The target is a flowering-plant glutathione S-transferase: MIGAIRAMNSGLSVDNYCSVVTVGRKTWATKGEELEAAKMEFIETYKILEGELGDKPYFGGENFGYLDVALIPFYSWFYAYEIFGNFNIETQCPKIVAWAKRCMKRASVSKSLADFHKVHEYALKLRKKHGID

The starting design is a 93-residue minibinder: MSNEEIRKFVLRVARDFKEDMEKRGVYDPEIDKYIEKVENASDEELREIFKKLMREDGEALVGSPNAEGGYPAKNKEEAEEVWKIYDEYVDEI

Modelled complex:
């Protein structure tokens, strides 16, 4: 709900935002063939976002905006996603990683994002708890 | 969490989000409808609202517990509380 409202008011389709949430969750919450499918869907979803970003430095245009606030939290999960899916997001979606790194140069972003290694450690505990690993 | 602790958490997330929208000159009446729904929710409705919030926004809350725009945490202790709250949702999957 909150993220969907944010997407609608920023010009990103609600479907695209919901896809970001879904593919991220599938990447940490599945295994085997289901995880391989989720990885492919993840890449496709983030390539669509690269199209929306275009040549802009931020989704908000020249300035860090409302949609950038909505999307940047998922960058904290990328380390975990890469380990679980055995792939490199920067290789597949270089513009998204470049965008995330630009966002991280802002103190408000770098101070607010969870530690990447702690998110991975947390996701491992979730997977064990639910019998995935 | 008790139902009233859940209500307070969801309202805090929604009201912080509304405040951020107002600061940016962006208003959508859906946020006011959402807040009213949470305020008036029965215990059963409230638990469904909480599950929906965590399903749609849970990973974002984990990834940026101190982020502007509707996240409840202002410091490290509050950020750790967000992760504990998310743990309860995951147990219900």
């Amino acid at each position: 709900m909150i993220g969907a409202i944010r997407a609608m008011n920023s010009g990103l389709s609600v479907d695209n935002y919901c896809s970001v949430v879904t593919v991220g969750r599938k990447t940490w919450a599945t295994k085997g063939e289901e995880l391989e499918a989720a990885k492919m869907e993840f890449i496709e979803t983030y390539k669509i976002l690269e199209g929306e970003l275009g040549d802009k430095p931020y989704f908000g245009g020249e300035n860090f905006g409302y949609l950038d606030v909505a999307l940047i939290p998922f960058y904290s999960w990328f380390y975990a996603y890469e380990i679980f899916g055995n792939f490199n997001i920067e290789t597949q979606c270089p513009k998204i990683v470049a965008w995330a790194k630009r966002c991280m140069k802002r103190a408000s972003v770098s101070k607010s994002l969870a530690d990447f290694h702690k998110v991975h450690e947390y996701a491992l505990k979730l997977r064990k708890k639910h019998g995935i690993d | 969490m008790s139902n009233e602790e859940i209500r307070k958490f969801v309202l805090r997330v929604a009201r912080d989000f509304k405040e951020d929208m107002e600061k940016r000159g962006v208003y959508d009446p859906e946020i006011d409808k959402y807040i009213e729904k949470v305020e008036n929710a029965s215990d059963e409705e409230l638990r469904e609202i909480f599950k929906k919030l965590m399903r749609e926004d849970g990973e974002a809350l984990v990834g940026s517990p101190n982020a502007e725009g509707g996240y409840p945490a202002k410091n490290k202790e509050e950020a750790e509380e967000v992760w504990k709250i998310y743990d309860e949702y995951v147990d219900e999957i």

The target's site is mostly helical. It mixes nonpolar and aromatic residues (Ile2, Tyr66, Val69, Pro73, Phe74, Trp77, Tyr122) with polar and basic ones (Arg6, Arg25, Ser112, Lys129). All structures here are computer-generated, and all binding effects are predicted from them, not measured.

Each candidate modifies the reference, the best design so far. Below, residues belong to the binder unless marked as the target's.

## Candidate 1

Problem: Does p.Asn66Ser/p.Trp83Glu weaken or strengthen binding?

Solution: It greatly weakens predicted binding, leaving no reliable pose. Loop residue Asn66 only grazes target Ser112, whereas Trp83 in helix 4 lies against target Lys118, Val119 and Tyr122. Losing that broad ring is the likelier cause.

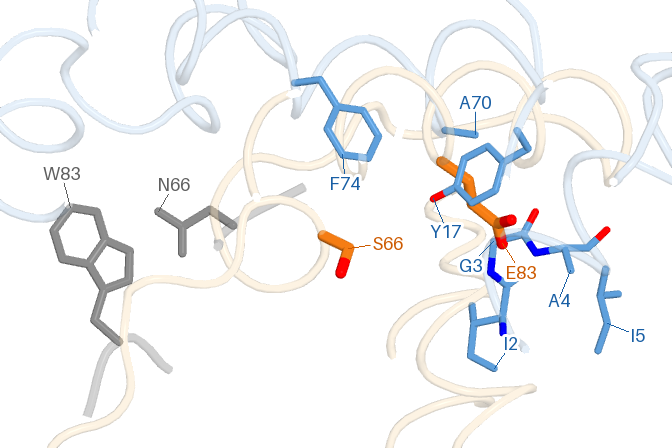
p.Asn66Ser/p.Trp83Glu overlaid on the reference pose near target Ile2, Tyr17 and Phe74, with old side chains gray, new ones orange and target residues blue. Each close-up shows one of several predicted models, with close polar atoms joined by dashes; some don't hold up in repeat predictions, and the text doesn't count them.

## Candidate 2

Problem: How does binding shift, if at all, with p.Phe17Tyr/p.Leu53Tyr/p.Glu59Ala?

Solution: The prediction shifts downward, and the pose becomes uncertain. In the reference, Phe17 (helix 1) contacts target Ile2, Ile5, Arg6 and Tyr66, Leu53 skims target Ile2, and Glu59 (helix 3) salt-bridges target Arg25. Alanine cannot form that bridge, though either tyrosine may also contribute.

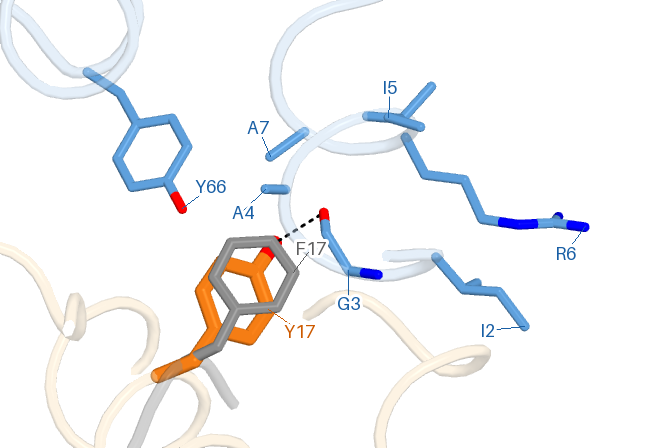
p.Phe17Tyr beside target Ile2, Ile5, Arg6 and Tyr66.

## Candidate 3

Problem: Suppose p.Arg55Asp/p.Glu59Val were introduced. What would happen to binding?

Solution: It is predicted to weaken sharply, with no dependable placement. Arg55's backbone and Glu59's carboxylate both engage target Arg25 in the reference. Valine removes the carboxylate, and both newcomers may destabilize helix 3.

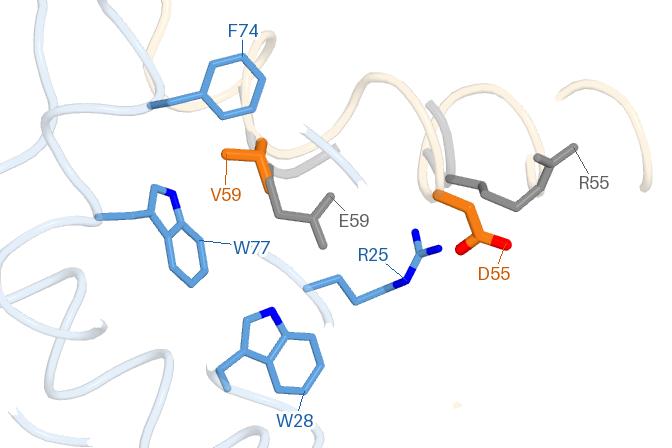
p.Arg55Asp/p.Glu59Val near target Arg25, Trp28 and Trp77.

## Candidate 4

Problem: Is p.Asp20Val/p.Arg24Val/p.Glu59Trp likely to harm binding?

Solution: Yes, severe harm is predicted, and no convincing pose emerges. In helix 1, Arg24 rests on target Tyr66, which Asp20 brushes. Valine has less reach than arginine, and tryptophan's bulk probably cannot substitute for Glu59's charge.

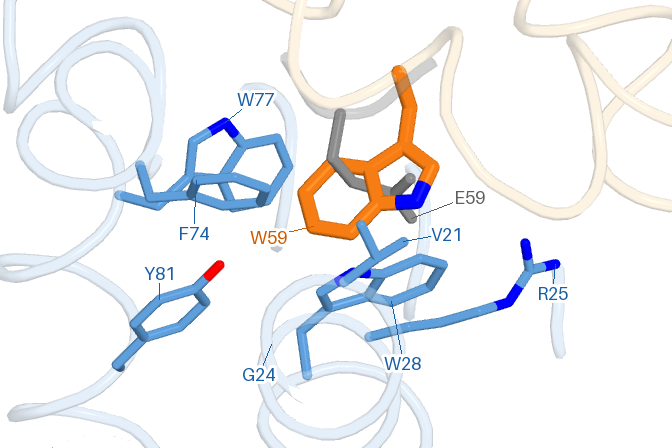
p.Glu59Trp among target Arg25, Trp28, Phe74 and Trp77.

## Candidate 5

Problem: Does p.Tyr34Leu/p.Ser64Ala weaken or strengthen binding?

Solution: It strengthens predicted binding and becomes the reference. In helix 2, Leu34 keeps target Met1 but loses target Ile2. Loop residue Ala64 stays against target Pro73, giving up serine's hydrogen bond to target Ser112. These losses do not explain the gain, though new contacts elsewhere, including Asp87's salt bridge to target Lys125, might.

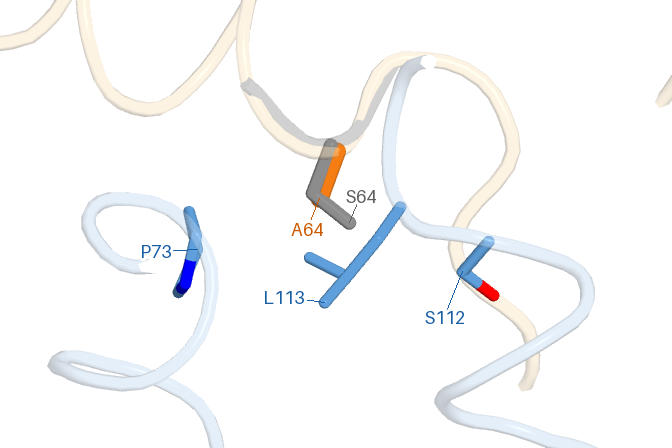
p.Ser64Ala beside target Pro73 and Ser112.

## Candidate 6

Problem: How, if at all, does p.Leu34Phe/p.Glu56Asp shift binding?

Solution: The prediction hardly shifts, so the reference stays. Phe34 still touches target Met1, and the shorter Asp56 still hydrogen-bonds to that residue's backbone. Both replacements appear to preserve the relevant chemistry.

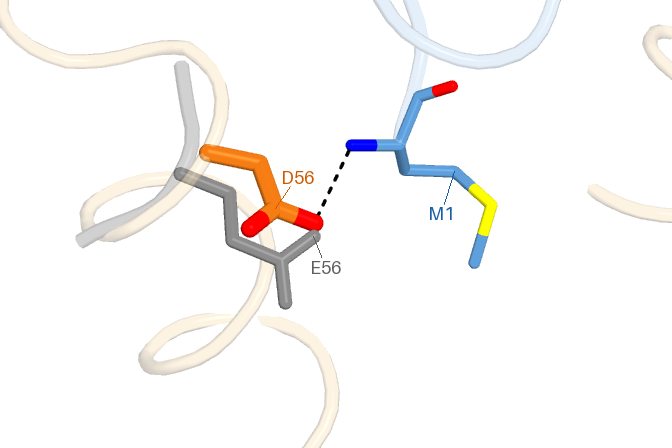
p.Glu56Asp beside target Met1.

## Candidate 7

Problem: Suppose the binder carried p.Phe17His/p.Arg24Tyr/p.Leu34Tyr. What would follow?

Solution: Binding is expected to improve, making this the reference. His17 loses contact with target Arg6 but hydrogen-bonds to target Tyr66. Where Arg24 meets only target Tyr66, Tyr24 also covers target Phe64, Gly65 and Val69. The restored Tyr34 trades target Met1 for target Ile2. Wider aromatic coverage plausibly helps, but no replacement is tested alone.

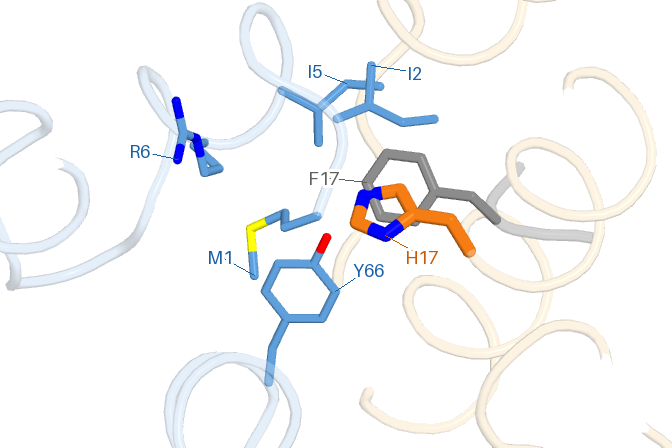
p.Phe17His near target Ile2, Arg6 and Tyr66.

## Candidate 8

Problem: Is p.Ala64Met/p.Glu68Asp likely to be harmful?

Solution: No, it is predicted to be neutral, and is not kept. Met64 reaches beyond target Pro73 to target Ile72, Ser112 and Leu113. In the same loop, Asp68 hydrogen-bonds to target Ser108, whereas Glu68 merely grazes target Ser112. Extra contacts need not improve a design.

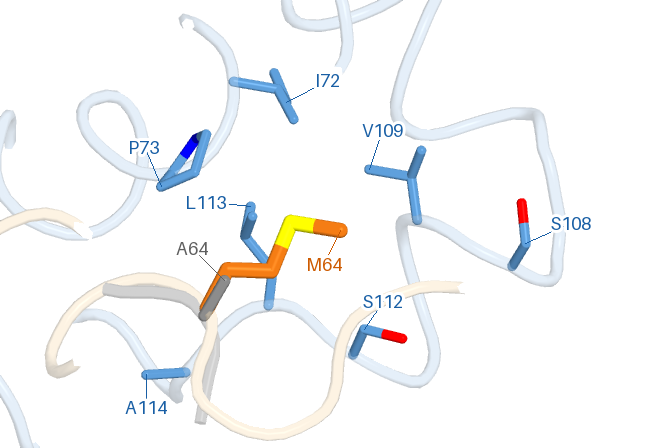
p.Ala64Met among target Ile72, Pro73 and Leu113.

## Candidate 9

Problem: Does p.Ala64Met/p.Glu68Asp/p.Tyr86Phe weaken or strengthen binding?

Solution: Neither; predicted binding is steady and the reference stands. Met64 spreads as before, while Asp68 makes only glancing contact. In helix 4, Phe86 keeps target Leu126 and exchanges target Tyr122 for target Trp28, apparently an even aromatic trade.

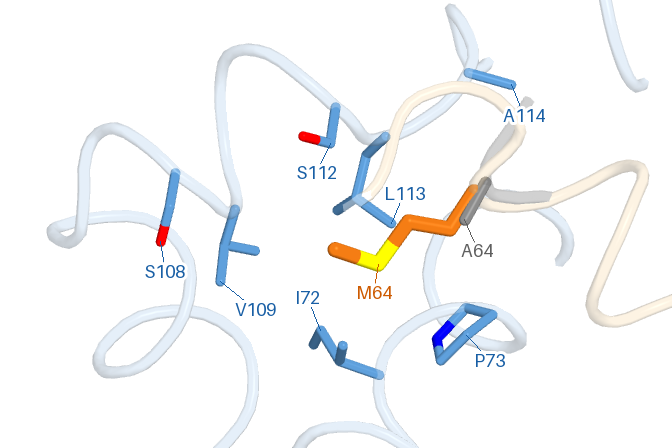
p.Ala64Met near target Pro73, Ser112 and Leu113.

## Candidate 10

Problem: Can you tell how binding shifts with p.Gly69Ile/p.Tyr86Phe/p.Asp91Glu?

Solution: No real shift is predicted, and nothing carries forward. Loop residue Ile69 reaches target Val69, where glycine has no lasting contact, and Phe86 repeats its trade. Glu91 loses aspartate's salt bridge to target Lys129, perhaps offsetting the added packing.

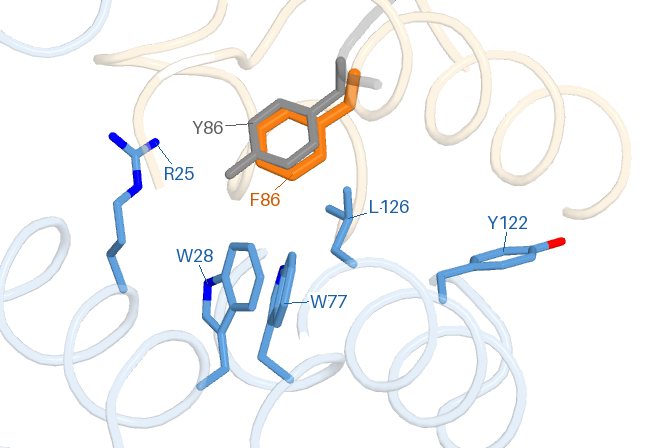
p.Tyr86Phe among target Trp28, Tyr122 and Leu126.

## Candidate 11

Problem: Suppose p.Ala67Gly/p.Glu68Asp were introduced. How would binding respond?

Solution: It is predicted to improve, giving a new reference. Both old residues skim target Ser112. Gly67 still does, but Asp68's backbone now hydrogen-bonds to it. Since Asp68 brings no gain alongside Met64, glycine's flexibility may be helping the loop settle.

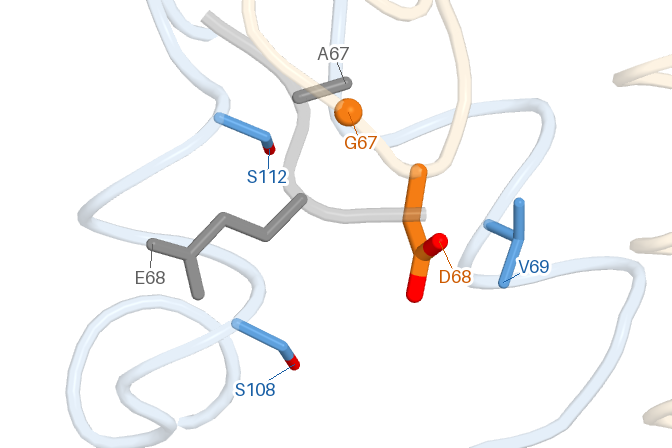
p.Ala67Gly/p.Glu68Asp near target Ser108 and Ser112, with the old binder overlaid on the new pose.

## Candidate 12

Problem: Is p.His17Glu/p.Met21Trp/p.Gly63Phe likely to harm binding?

Solution: Yes, the predicted damage is large, with no trustworthy pose. In the reference, His17 hydrogen-bonds to target Arg6 and Tyr66, and Met21 contacts target Ile5 and Tyr66. Gly63, ending helix 3, makes backbone hydrogen bonds to target Ser76 and Ala114. A phenyl ring could block that close approach, although the other replacements may share the blame.

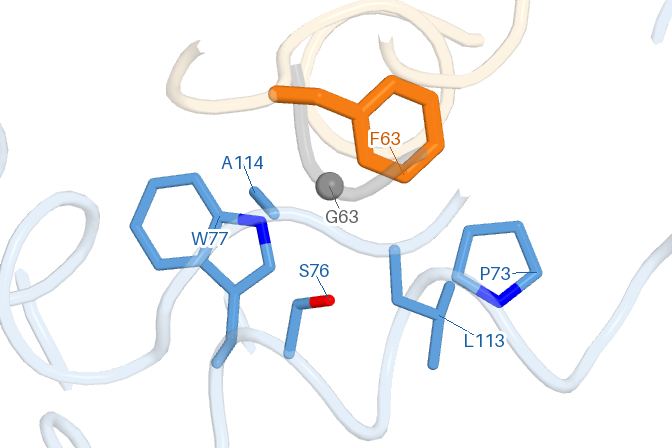
p.Gly63Phe beside target Ser76, Trp77 and Ala114.

## Candidate 13

Problem: Does p.Asp20Lys/p.Glu59Leu weaken or strengthen binding?

Solution: It weakens modelled binding substantially. Position 20 remains peripheral. Leu59 still lies against target Phe74 and Trp77 but loses the salt bridge to target Arg25, suggesting that nonpolar packing alone is insufficient here.

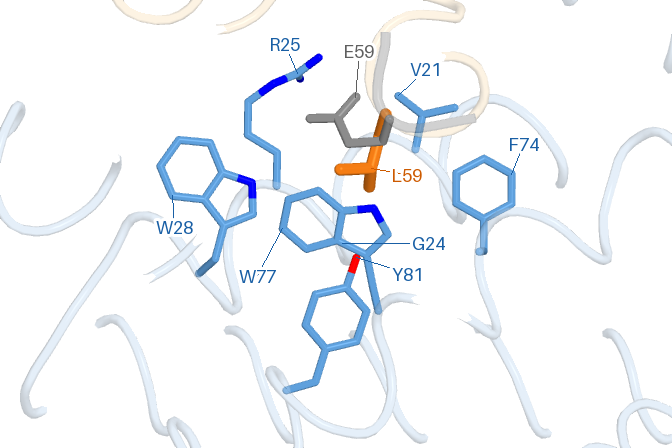
p.Glu59Leu among target Arg25, Phe74 and Trp77.

## Candidate 14

Problem: Which way, if any, does p.Asp57Glu/p.Gly69Ile shift binding?

Solution: The prediction shifts upward, and this becomes the reference. The longer Glu57 exchanges a hydrogen bond to target Gly3 for a salt bridge with target Arg6. Ile69 gives up glycine's backbone bond to that arginine, bonds to target Ser112 and nestles among target Phe64, Val69, Pro73 and Val109. Candidate 10 has Ile69 without this fit or a gain, so context probably matters.

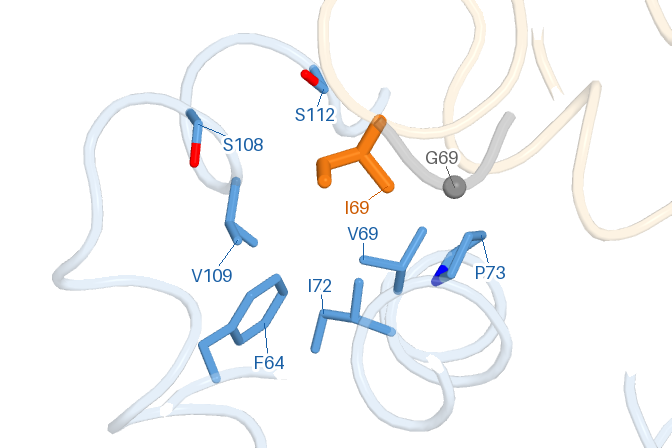
p.Gly69Ile among target Phe64, Val69, Pro73 and Val109.

## Candidate 15

Problem: Suppose the binder carried p.Ile31Asp/p.Ala60Gly. What would happen?

Solution: Binding is expected to weaken greatly. Ala60's methyl group sits against target Pro73 and Phe74, which glycine scarcely reaches. Position 31 only brushes target Ile5 either way. Lost packing, a looser helix 3 or the new charge in helix 2 could each contribute.

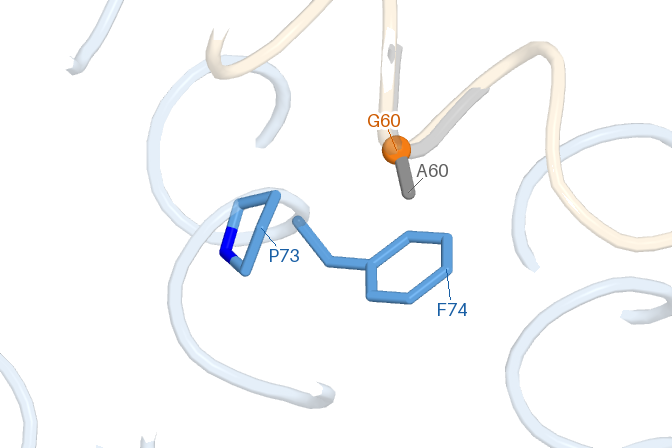
p.Ala60Gly beside target Pro73 and Phe74.

## Candidate 16

Problem: Is p.Ile31Val/p.Pro65Leu/p.Ile93Val likely to be harmful?

Solution: Yes, it is predicted to be. Positions 31 and 93 make little or no target contact before or after. Leu65 keeps target Ala114 and adds a backbone bond to target Ser112, but Asn66 loses a bond there, and Lys76 approaches the like-charged target Lys118. Proline's rigidity may help organize this loop.

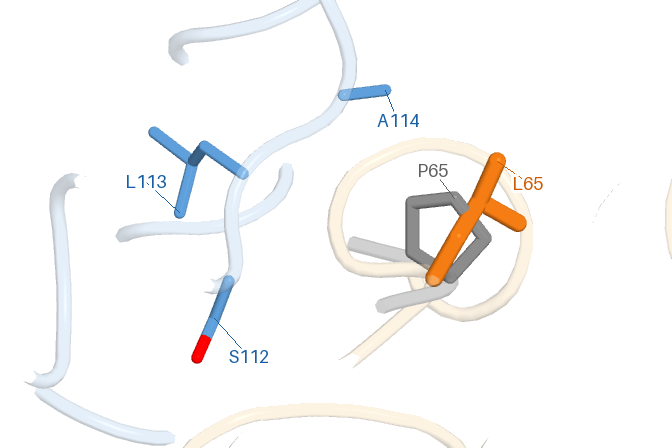
p.Pro65Leu beside target Ser112 and Ala114.

## Candidate 17

Problem: Does p.Asp20Pro/p.Ile69Leu weaken or strengthen binding?

Solution: It weakens computed binding. Leu69 gains target Ser108 but loses target Pro73 and the backbone bond to target Ser112. Position 20 stays marginal, yet proline could distort helix 1, so either replacement may be responsible.

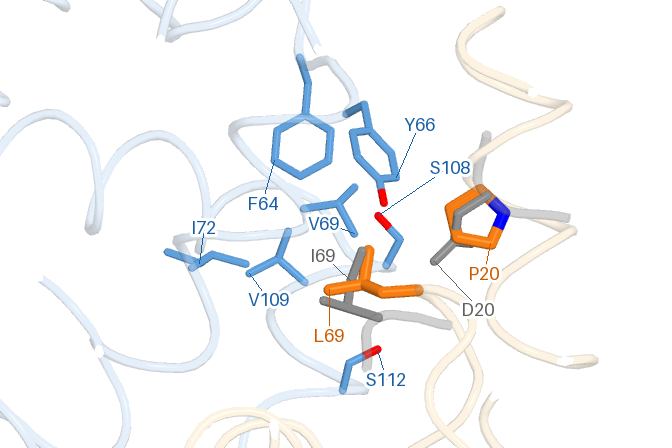
p.Asp20Pro/p.Ile69Leu near target Tyr66, Val69 and Ser112.

## What this target wants

Candidate 14 is the best overall, with far better predicted binding than the start: MSNEEIRKFVLRVARDHKEDMEKYGVYDPEIDKYIEKVENASDEELREIFKKLMREEGEALVGAPNGDIGYPAKNKEEAEEVWKIYDEYVDEI

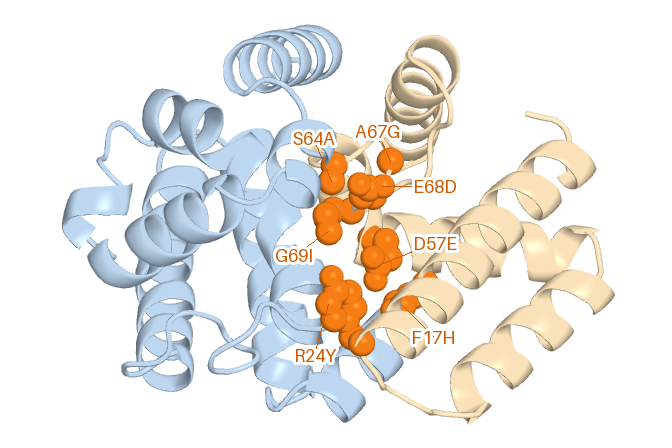
The final complex, with the target pale blue, the binder pale orange and side chains that differ from the start as orange spheres.

This design carries p.Phe17His/p.Arg24Tyr/p.Asp57Glu/p.Ser64Ala/p.Ala67Gly/p.Glu68Asp/p.Gly69Ile. The replacements arrive in groups, so their individual roles are inferred.

In helix 3, the predictions favor glutamates at 57 and 59 facing target Arg6 and Arg25, with small Ala60 and Gly63 allowing a close approach. They favor a loop with Pro65, Gly67 and Asp68 along target Ser112, and branched, nonpolar Ile69 beside target Val69 and Pro73. Rings suit the flanks: His17 by target Ile2, Tyr24 over target Phe64 and Tyr66, and Trp83 against target Tyr122.

The predictions disfavor designs that remove Glu59's charge, strip Ala60's methyl group, enlarge Gly63, swap Trp83 for an acid or put proline within helix 1. Extra bulk at position 64 shows no computed benefit.